# An antibody Fv against a Rathayibacter helical bundle

The target was a three-helix bundle dimerization domain-containing protein from an unclassified Rathayibacter, possibly just one domain of it.

Target sequence: MPDDVNLDQIVSEVSARLRTRFPDRPAAEVESAVQAELDALAGRPVQDYLSVLTERAAKSRLKKSHPDA

The site, rich in acidic residues, spanned the N-terminus, two helices and a following loop. The binder was an Fv, its heavy chain (HC) and light chain (LC) each numbered sequentially.

Starting design: VH: EVKLLESGGGLVQPGGSLKLSCAASGFLFHLHDMNWVRQAPGKGLEWIGEIKGDGSTINYTPSLKDKFIISRDNAKNTLYLQMIKVRSEDTALYYCVRSRGFLKIFLSWGQGTLVTVSA VL: QAVVTQESALTTSPGETVTLTCRSSTGAVTTSHYANWVQEKPDHLFTGLIGGTSNRIPGVPARFSGSLIGDKAALTITGAQTEDEAIYFCALWYNNYWVFGGGTKLTVL

In silico complex, binder last:
């Protein structure tokens, strides 16, 4: 698995970008979604493009969870 | 560099209380689930419980549920374990353990703090 | 209440491959148990090795690997070294709590 300090950095950077796209969501909710998708990807054998793939997956997750939260 | 430093251990009488702390640095504390694990003298490891990074959920080993309260202060990068009405069987080294959320991996262990329960 | 069982002791020699196992009382160990392996060296020095069945923690030597073998989780040390003499614990996740095994004392002669 990748260095977990690098994973923290990816969460921070991706969350900052997604907060501008989802301004009505609490910052902690955006960060939690990014964390969840990064952790799912980081457990896989192929580690390339983690930041891009995490952002894509977290965006999709946030769109699907938009209803009453 | 990741550091976990437990403190607050010591001698306590049966029926007393004690609050342990774990100071964390070198990582984004709020992104990590934190755990308490103990080891009694000459014994194996026993998981006490976890608290999620954002503090939203706390889980305990079922048989230990009413003996401990886990909490965290993300502003101070500190994990806590409140011990309630301690008994002699609670004598152990108590470890702070960092894990990463959905991966469920025990990444880093502290050195432990010793709690001795003696009449 | 789940019980996690490990070999009490195993002996190996430098250069040999050794496999430690981790059995659940509830049935077969699956990826949903997220097996973890932790090494204890004197005095009470704990180092994580593997988590989520097979994910090697950064800095852990490549000779350590995790897998599922039959109904058990397994830690394999390929080419054991004298410094691998230690106690090895596994832990299994049961939806909302962890259970540690009793530990395996590995002797490297």
């Amino acid at each position: 698995m990748p260095d977990d300090v690098n994973l923290d950095q990816i969460v921070s950077e991706v969350s900052a970008r997604l907060r501008t796209r989802f301004p009505d969501r609490p910052a902690a909710e955006v960060e939690s979604a990014v964390q969840a998708e990064l952790d799912a990807l980081a457990g896989r054998p192929v580690q390339d493009y983690l930041s891009v793939l995490t952002e894509r997956a977290a965006k999709s997750r946030l769109k699907k969870s938009h209803p009453d939260a | 560099e990741v550091k976990l430093l437990e403190s607050g251990g010591g001698l306590v009488q049966p029926g007393g209380s004690l609050k342990l702390s774990c100071a964390a640095s070198g990582f984004l504390f709020h992104l990590h689930d934190m755990n308490w694990v103990r080891q009694a003298p000459g014994k194996g490891l026993e998981w006490i419980g976890e608290i999620k990074g954002d503090g939203s959920t706390i889980n305990y080993t079922p048989s230990l549920k009413d003996k401990f309260i886990i909490s965290r202060d993300n502003a101070k990068n500190t994990l806590y374990l409140q011990m309630i009405k301690v008994r002699s069987e609670d004598t152990a080294l108590y470890y702070c353990v960092r894990s990463r959320g959905f991966l469920k991996i025990f990444l880093s262990w502290g050195q432990g703090t010793l709690v001795t329960v003696s009449a | 209440q789940a019980v996690v069982t490990q070999e009490s002791a195993l002996t190996t020699s430098p250069g040999e491959t050794v496999t430690l196992t981790c059995r659940s009382s509830t049935g077969a160990v699956t990826t949903s148990h997220y097996a973890n392996w932790v090494q204890e060296k004197p005095d009470h020095l704990f180092t994580g090795l593997i988590g989520g069945t097979s994910n090697r923690i950064p800095g852990v030597p490549a000779r350590f690997s995790g897998s599922l073998i039959g109904d058990k989780a397994a830690l394999t040390i390929t080419g054991a070294q004298t410094e691998d003499e230690a106690i090895y614990f596994c832990a299994l996740w049961y939806n909302n709590y962890w259970v540690f095994g009793g530990g395996t004392k590995l002797t490297v002669l």

All structures and outcomes here came from computed predictions, with no affinity measured. Each mutant was built on, and compared with, the best design so far, called the working design.

## The loops around target D8 and D39

HC L28->N replaced a CDR-H1 leucine that lay against target D8 and hydrogen-bonded to it through the backbone. The predicted consequence for complex formation was a loss, and leucine stayed. The mutant could not be placed reliably; a small polar side chain may have offered too little packing surface.

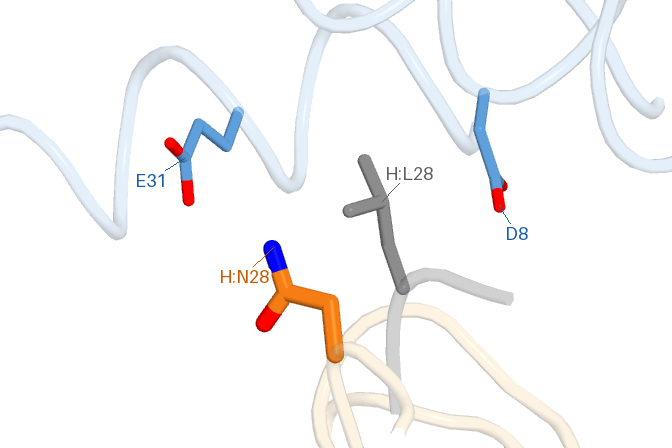
HC L28->N near target D8 and E31, with the old side chain gray, the new one orange and target residues blue. These views use one predicted model apiece and draw its polar contacts as dashes; the description keeps to bonds found in a majority of the models.

HC I105->V / LC N55->L changed a CDR-H3 isoleucine touching target M1 and a CDR-L2 asparagine grazing target G43. Predicted binding improved, and both substitutions were kept. Valine retained M1, while leucine settled against G43. Better coverage of that glycine may have helped, although neither substitution was tested alone.

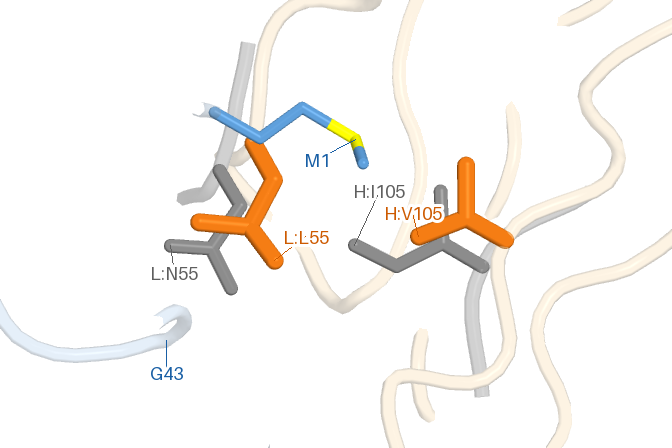
HC I105->V / LC N55->L with target M1 and G43.

HC R100->M replaced a CDR-H3 arginine that formed salt bridges with target D8 and D39 and rested against target L7. Computed affinity fell far below that of the working design, which stood. No dependable pose emerged, probably because methionine offered length without a charge to pair with the aspartates.

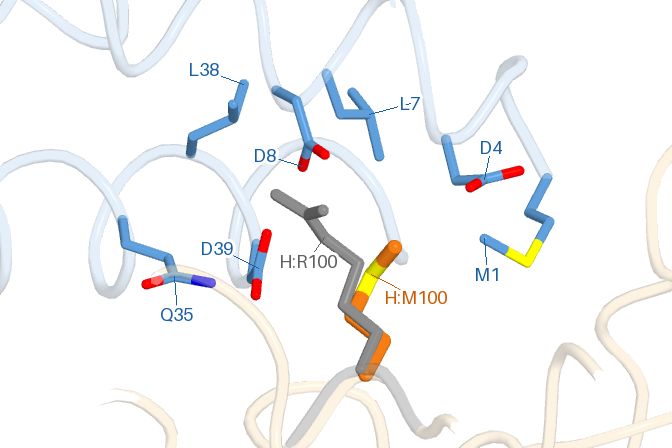
HC R100->M laid onto the earlier design's pose, among target D4, L7, D8 and D39.

HC L28->I / HC F102->G altered the leucine on target D8 and a CDR-H3 phenylalanine lying against target A36 and D39. The pair was a predicted improvement and became the working design. Isoleucine preserved both interactions with D8, whereas glycine only brushed D39. These contacts did not explain the gain or assign it to either substitution.

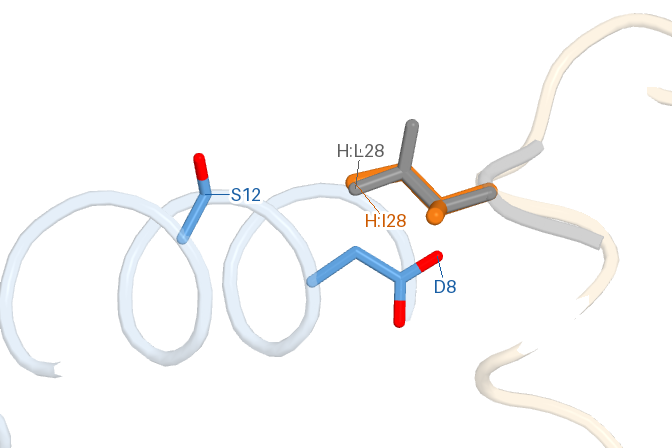
HC L28->I beside target D8 and S12.

HC L31->I / LC L55->I exchanged two leucines. The first, in CDR-H1, touched target D8, V11, E31 and Q35, with a backbone hydrogen bond to Q35; the second covered target G43. The pair appeared to impair modelled binding severely and was dropped. No trustworthy complex formed. Branching nearer the backbone may have fitted poorly at either position.

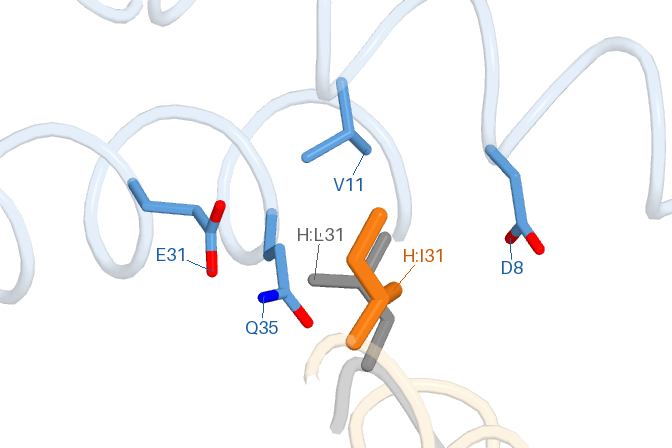
HC L31->I among target D8, V11, E31 and Q35.

HC I28->K put a positive charge where isoleucine met target D8. Predicted binding deteriorated, so isoleucine remained. Lysine still touched D8 but formed no salt bridge, and the backbone hydrogen bond disappeared. Together with the asparagine result, this suggested a preference for nonpolar packing here, even beside an acid.

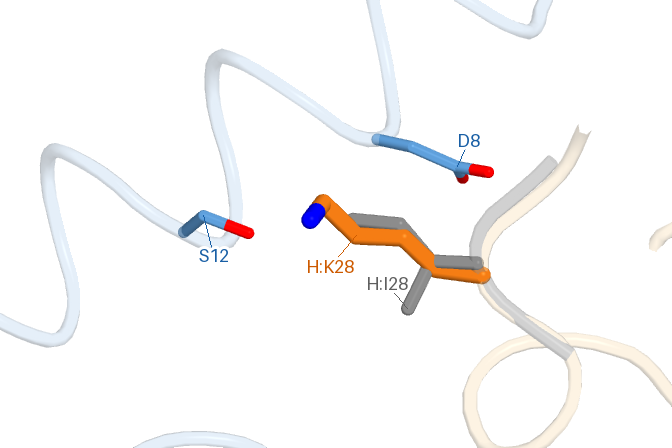
HC I28->K beside target D8 and S12.

## The target's N-terminal end

HC R98->K exchanged a CDR-H3 arginine salt-bridged to target D4. The computed effect on complex formation was a gain, and lysine was carried forward. The bridge persisted and HC H32 gained a hydrogen bond to D4, although HC I28 lost its backbone bond to target D8. The smaller charged group may have let D4 engage both partners.

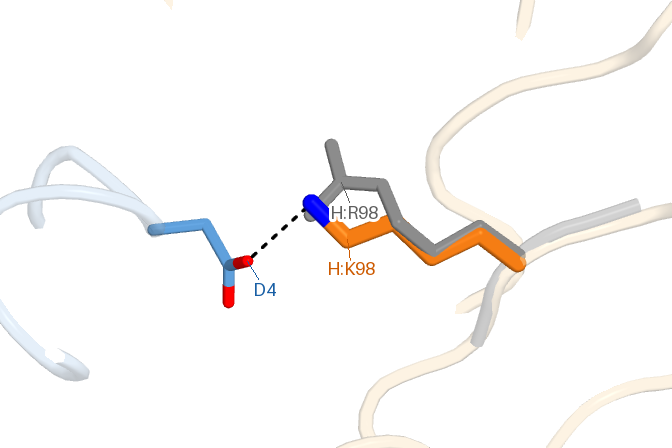
HC R98->K with target D4.

HC L107->D placed an acid where a CDR-H3 leucine leaned on target M1 and D4. Predicted binding worsened greatly, and the mutant was discarded. Its placement was uncertain, but aspartate would plausibly repel D4 and deprive M1 of a nonpolar neighbour.

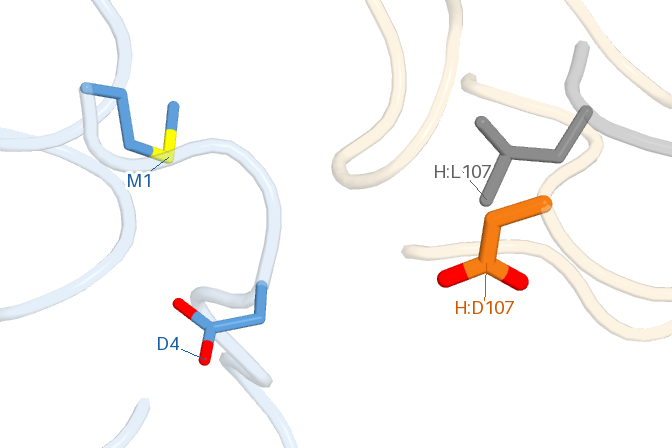
HC L107->D near target M1 and D4.

HC L103->N / LC R56->S changed a CDR-H3 leucine against target D39 and a CDR-L2 arginine whose backbone hydrogen-bonded to that of target M1. Expected affinity decreased sharply relative to the working design, and neither was kept. No reliable pose remained. Lost hydrophobic surface or a shifted LC loop could each have been responsible.

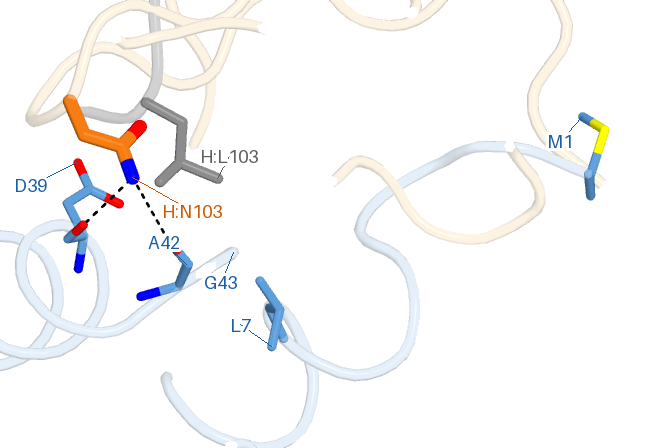
HC L103->N with target M1, L7, D39 and A42.

HC G26->L / HC K98->H replaced a CDR-H1 glycine skimming target V5 and the lysine paired with target D4. This was a predicted setback and was not retained. Leucine remained marginal to V5, and histidine scarcely reached D4. HC I28 regained its backbone bond to target D8, while HC H32 lost its packing there. The missing salt bridge was a plausible cause, though not isolated.

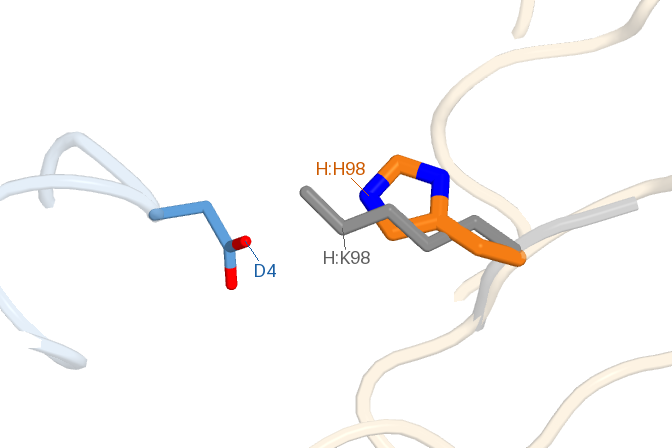
HC K98->H with target D4.

## Across the site, from target E31 to M1

HC H30->R / LC P58->S altered a CDR-H1 histidine hydrogen-bonded to target E31 and a CDR-L2 proline touching target M1 and D3. The pair appeared to improve modelled binding and was adopted. Arginine formed a salt bridge with E31, serine kept only D3, and HC I28 recovered its backbone bond to target D8. The new charge pair may have contributed, but the credit could not be divided.

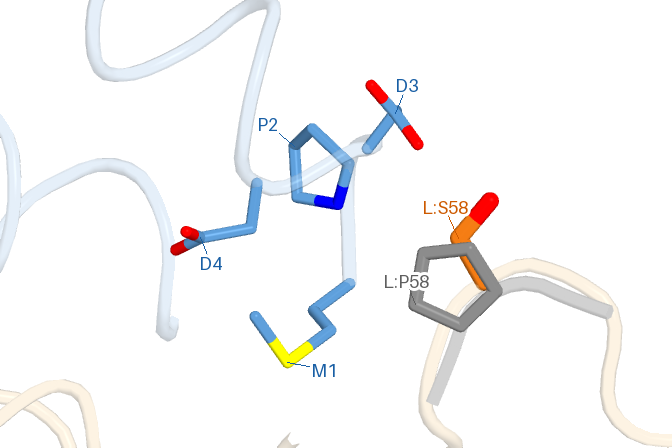
LC P58->S beside target M1, P2, D3 and D4.

HC R100->S shortened the arginine that by then bridged target D4, D8 and D39 and touched target L7. Predicted binding deteriorated badly, and arginine stayed. No convincing complex emerged; serine presumably lacked both the charge and the reach for this acidic cluster.

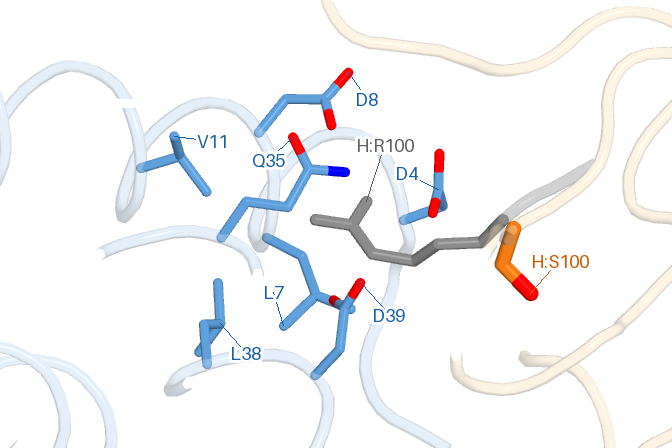
HC R100->S laid onto the earlier design's pose, among target D4, L7, D8 and D39.

HC L31->M lengthened the leucine nestled among target D8, V11, E31 and Q35. The predicted consequence for the complex was a loss, so leucine was retained. Methionine kept those neighbours and added target S12, while HC I28 lost its backbone bond to D8. Leucine's particular shape may have mattered more than extra reach.

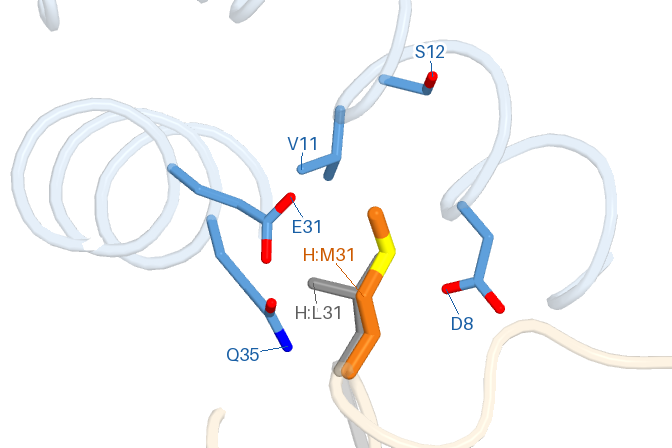
HC L31->M among target D8, V11, S12, E31 and Q35.

HC L107->M replaced the leucine against target M1 and D4. Computed binding worsened, leaving the working design unchanged. Both contacts survived, but HC H32 lost its hydrogen bond to D4. Nonpolar character alone seemed insufficient, perhaps because leucine also helped position D4.

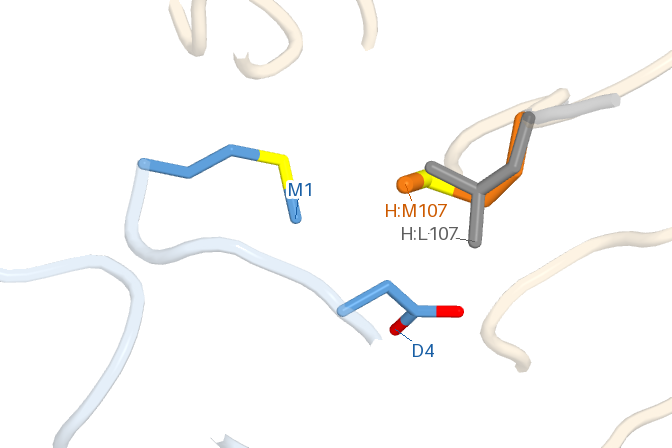
HC L107->M near target M1 and D4.

## The target helix bearing Q35 and D39

HC L103->W enlarged a leucine that now touched target M1, D39 and A42. Predicted affinity increased over the working design, and tryptophan was kept. It held those contacts, reached target P2, L7 and L38, and hydrogen-bonded to D39. HC R100 lost its packing and salt bridge with D39 but gained a hydrogen bond to the backbone of target D4, and LC L55 left target G43. Broad nonpolar coverage by the indole probably outweighed the losses.

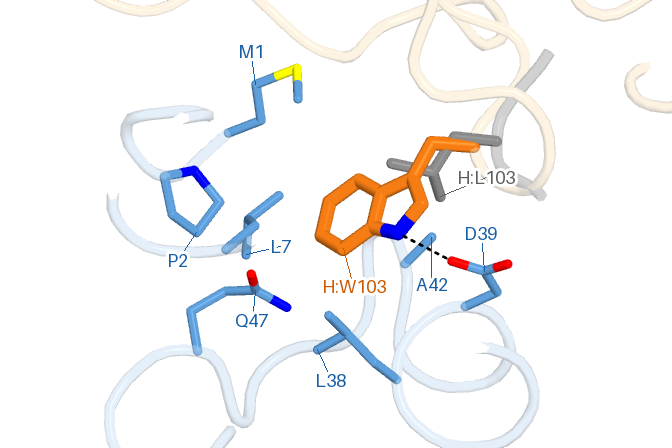
HC L103->W among target M1, P2, L7, L38, D39 and A42.

HC R100->Y replaced the arginine that bridged target D4 and D8, touched L7 and hydrogen-bonded to Q35. It was a large predicted setback and was rejected. The Fv could not be positioned with confidence. As with methionine and serine, the missing positive charge was the likeliest cause.

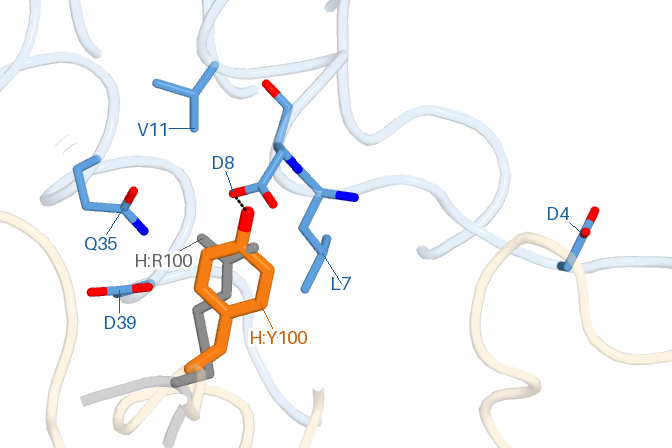
HC R100->Y with target D4, L7, D8 and Q35.

HC L31->K / HC K98->R changed the leucine among target D8, V11, E31 and Q35 and reverted the lysine paired with target D4. The combination appeared to impair modelled binding severely and was set aside. No credible pose resulted. Arginine at HC 98 had supported a complex earlier, so burying lysine beside V11 was the stronger suspect, though untested alone.

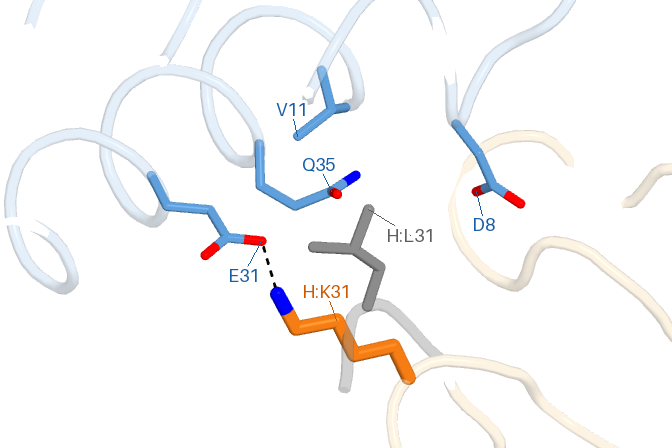
HC L31->K among target D8, V11, E31 and Q35.

HC G102->R added a long, charged side chain where glycine just reached target D39. Predicted binding deteriorated greatly, and glycine stayed. Arginine contacted target A36 and D39, and HC R100 regained its D39 bridge. However, HC W103 lost target L38 and moved its hydrogen bond to the D39 backbone, while HC V105 lost target M1. The arginine may have unsettled its neighbours' packing.

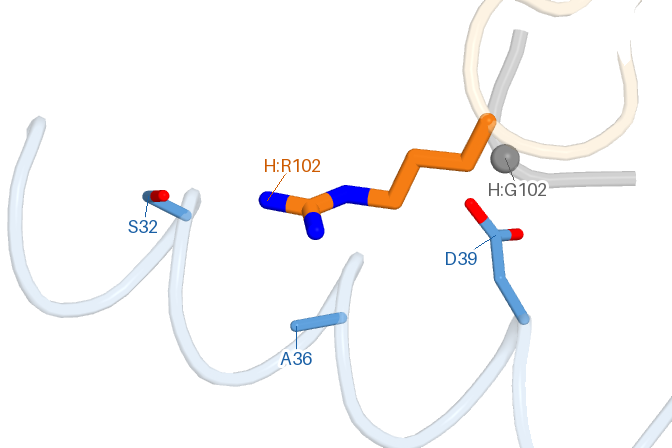
HC G102->R beside target S32, A36 and D39.

## The whole interface

The best design carried HC L28->I / H30->R / R98->K / F102->G / L103->W / I105->V and LC N55->L / P58->S. Its predicted binding was far better than the starting design's, and its interface was modelled with confidence.

Final design: VH: EVKLLESGGGLVQPGGSLKLSCAASGFIFRLHDMNWVRQAPGKGLEWIGEIKGDGSTINYTPSLKDKFIISRDNAKNTLYLQMIKVRSEDTALYYCVKSRGGWKVFLSWGQGTLVTVSA VL: QAVVTQESALTTSPGETVTLTCRSSTGAVTTSHYANWVQEKPDHLFTGLIGGTSLRISGVPARFSGSLIGDKAALTITGAQTEDEAIYFCALWYNNYWVFGGGTKLTVL

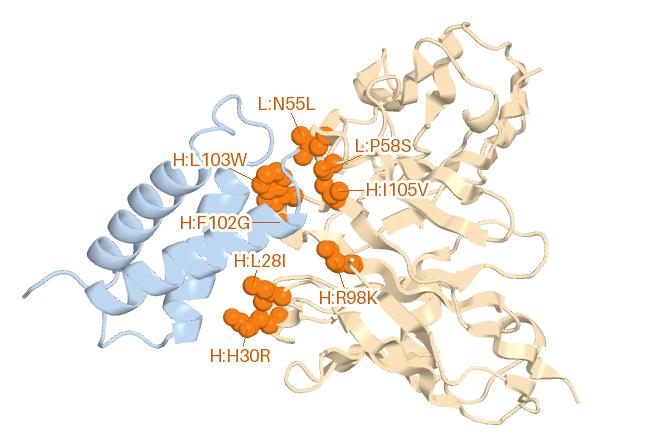
The final complex, with the target pale blue, the binder pale orange and side chains that differ from the start as orange spheres.

Against this target, the predictions favored precisely placed positive charges: arginine at HC 100 facing target D4 and D8, and lysine at HC 98 on D4, with HC H32 hydrogen-bonding to both acids. Arginine at HC 30, facing target E31, fitted the pattern but arrived only as part of a pair.

Around those charges, they favored well-fitted hydrophobic side chains: tryptophan at HC 103 between the target's N-terminus and helices, leucine at HC 31 and HC 107, and a branched nonpolar residue at HC 28. HC V105, LC L55 and the backbone of LC R56 also held target M1.

They disfavored neutral replacements at HC 100, an acid at HC 107, and methionine in place of either HC leucine. Nearby target acids did not make every positive charge useful: lysine at HC 28 and especially arginine at HC 102 weakened predicted binding.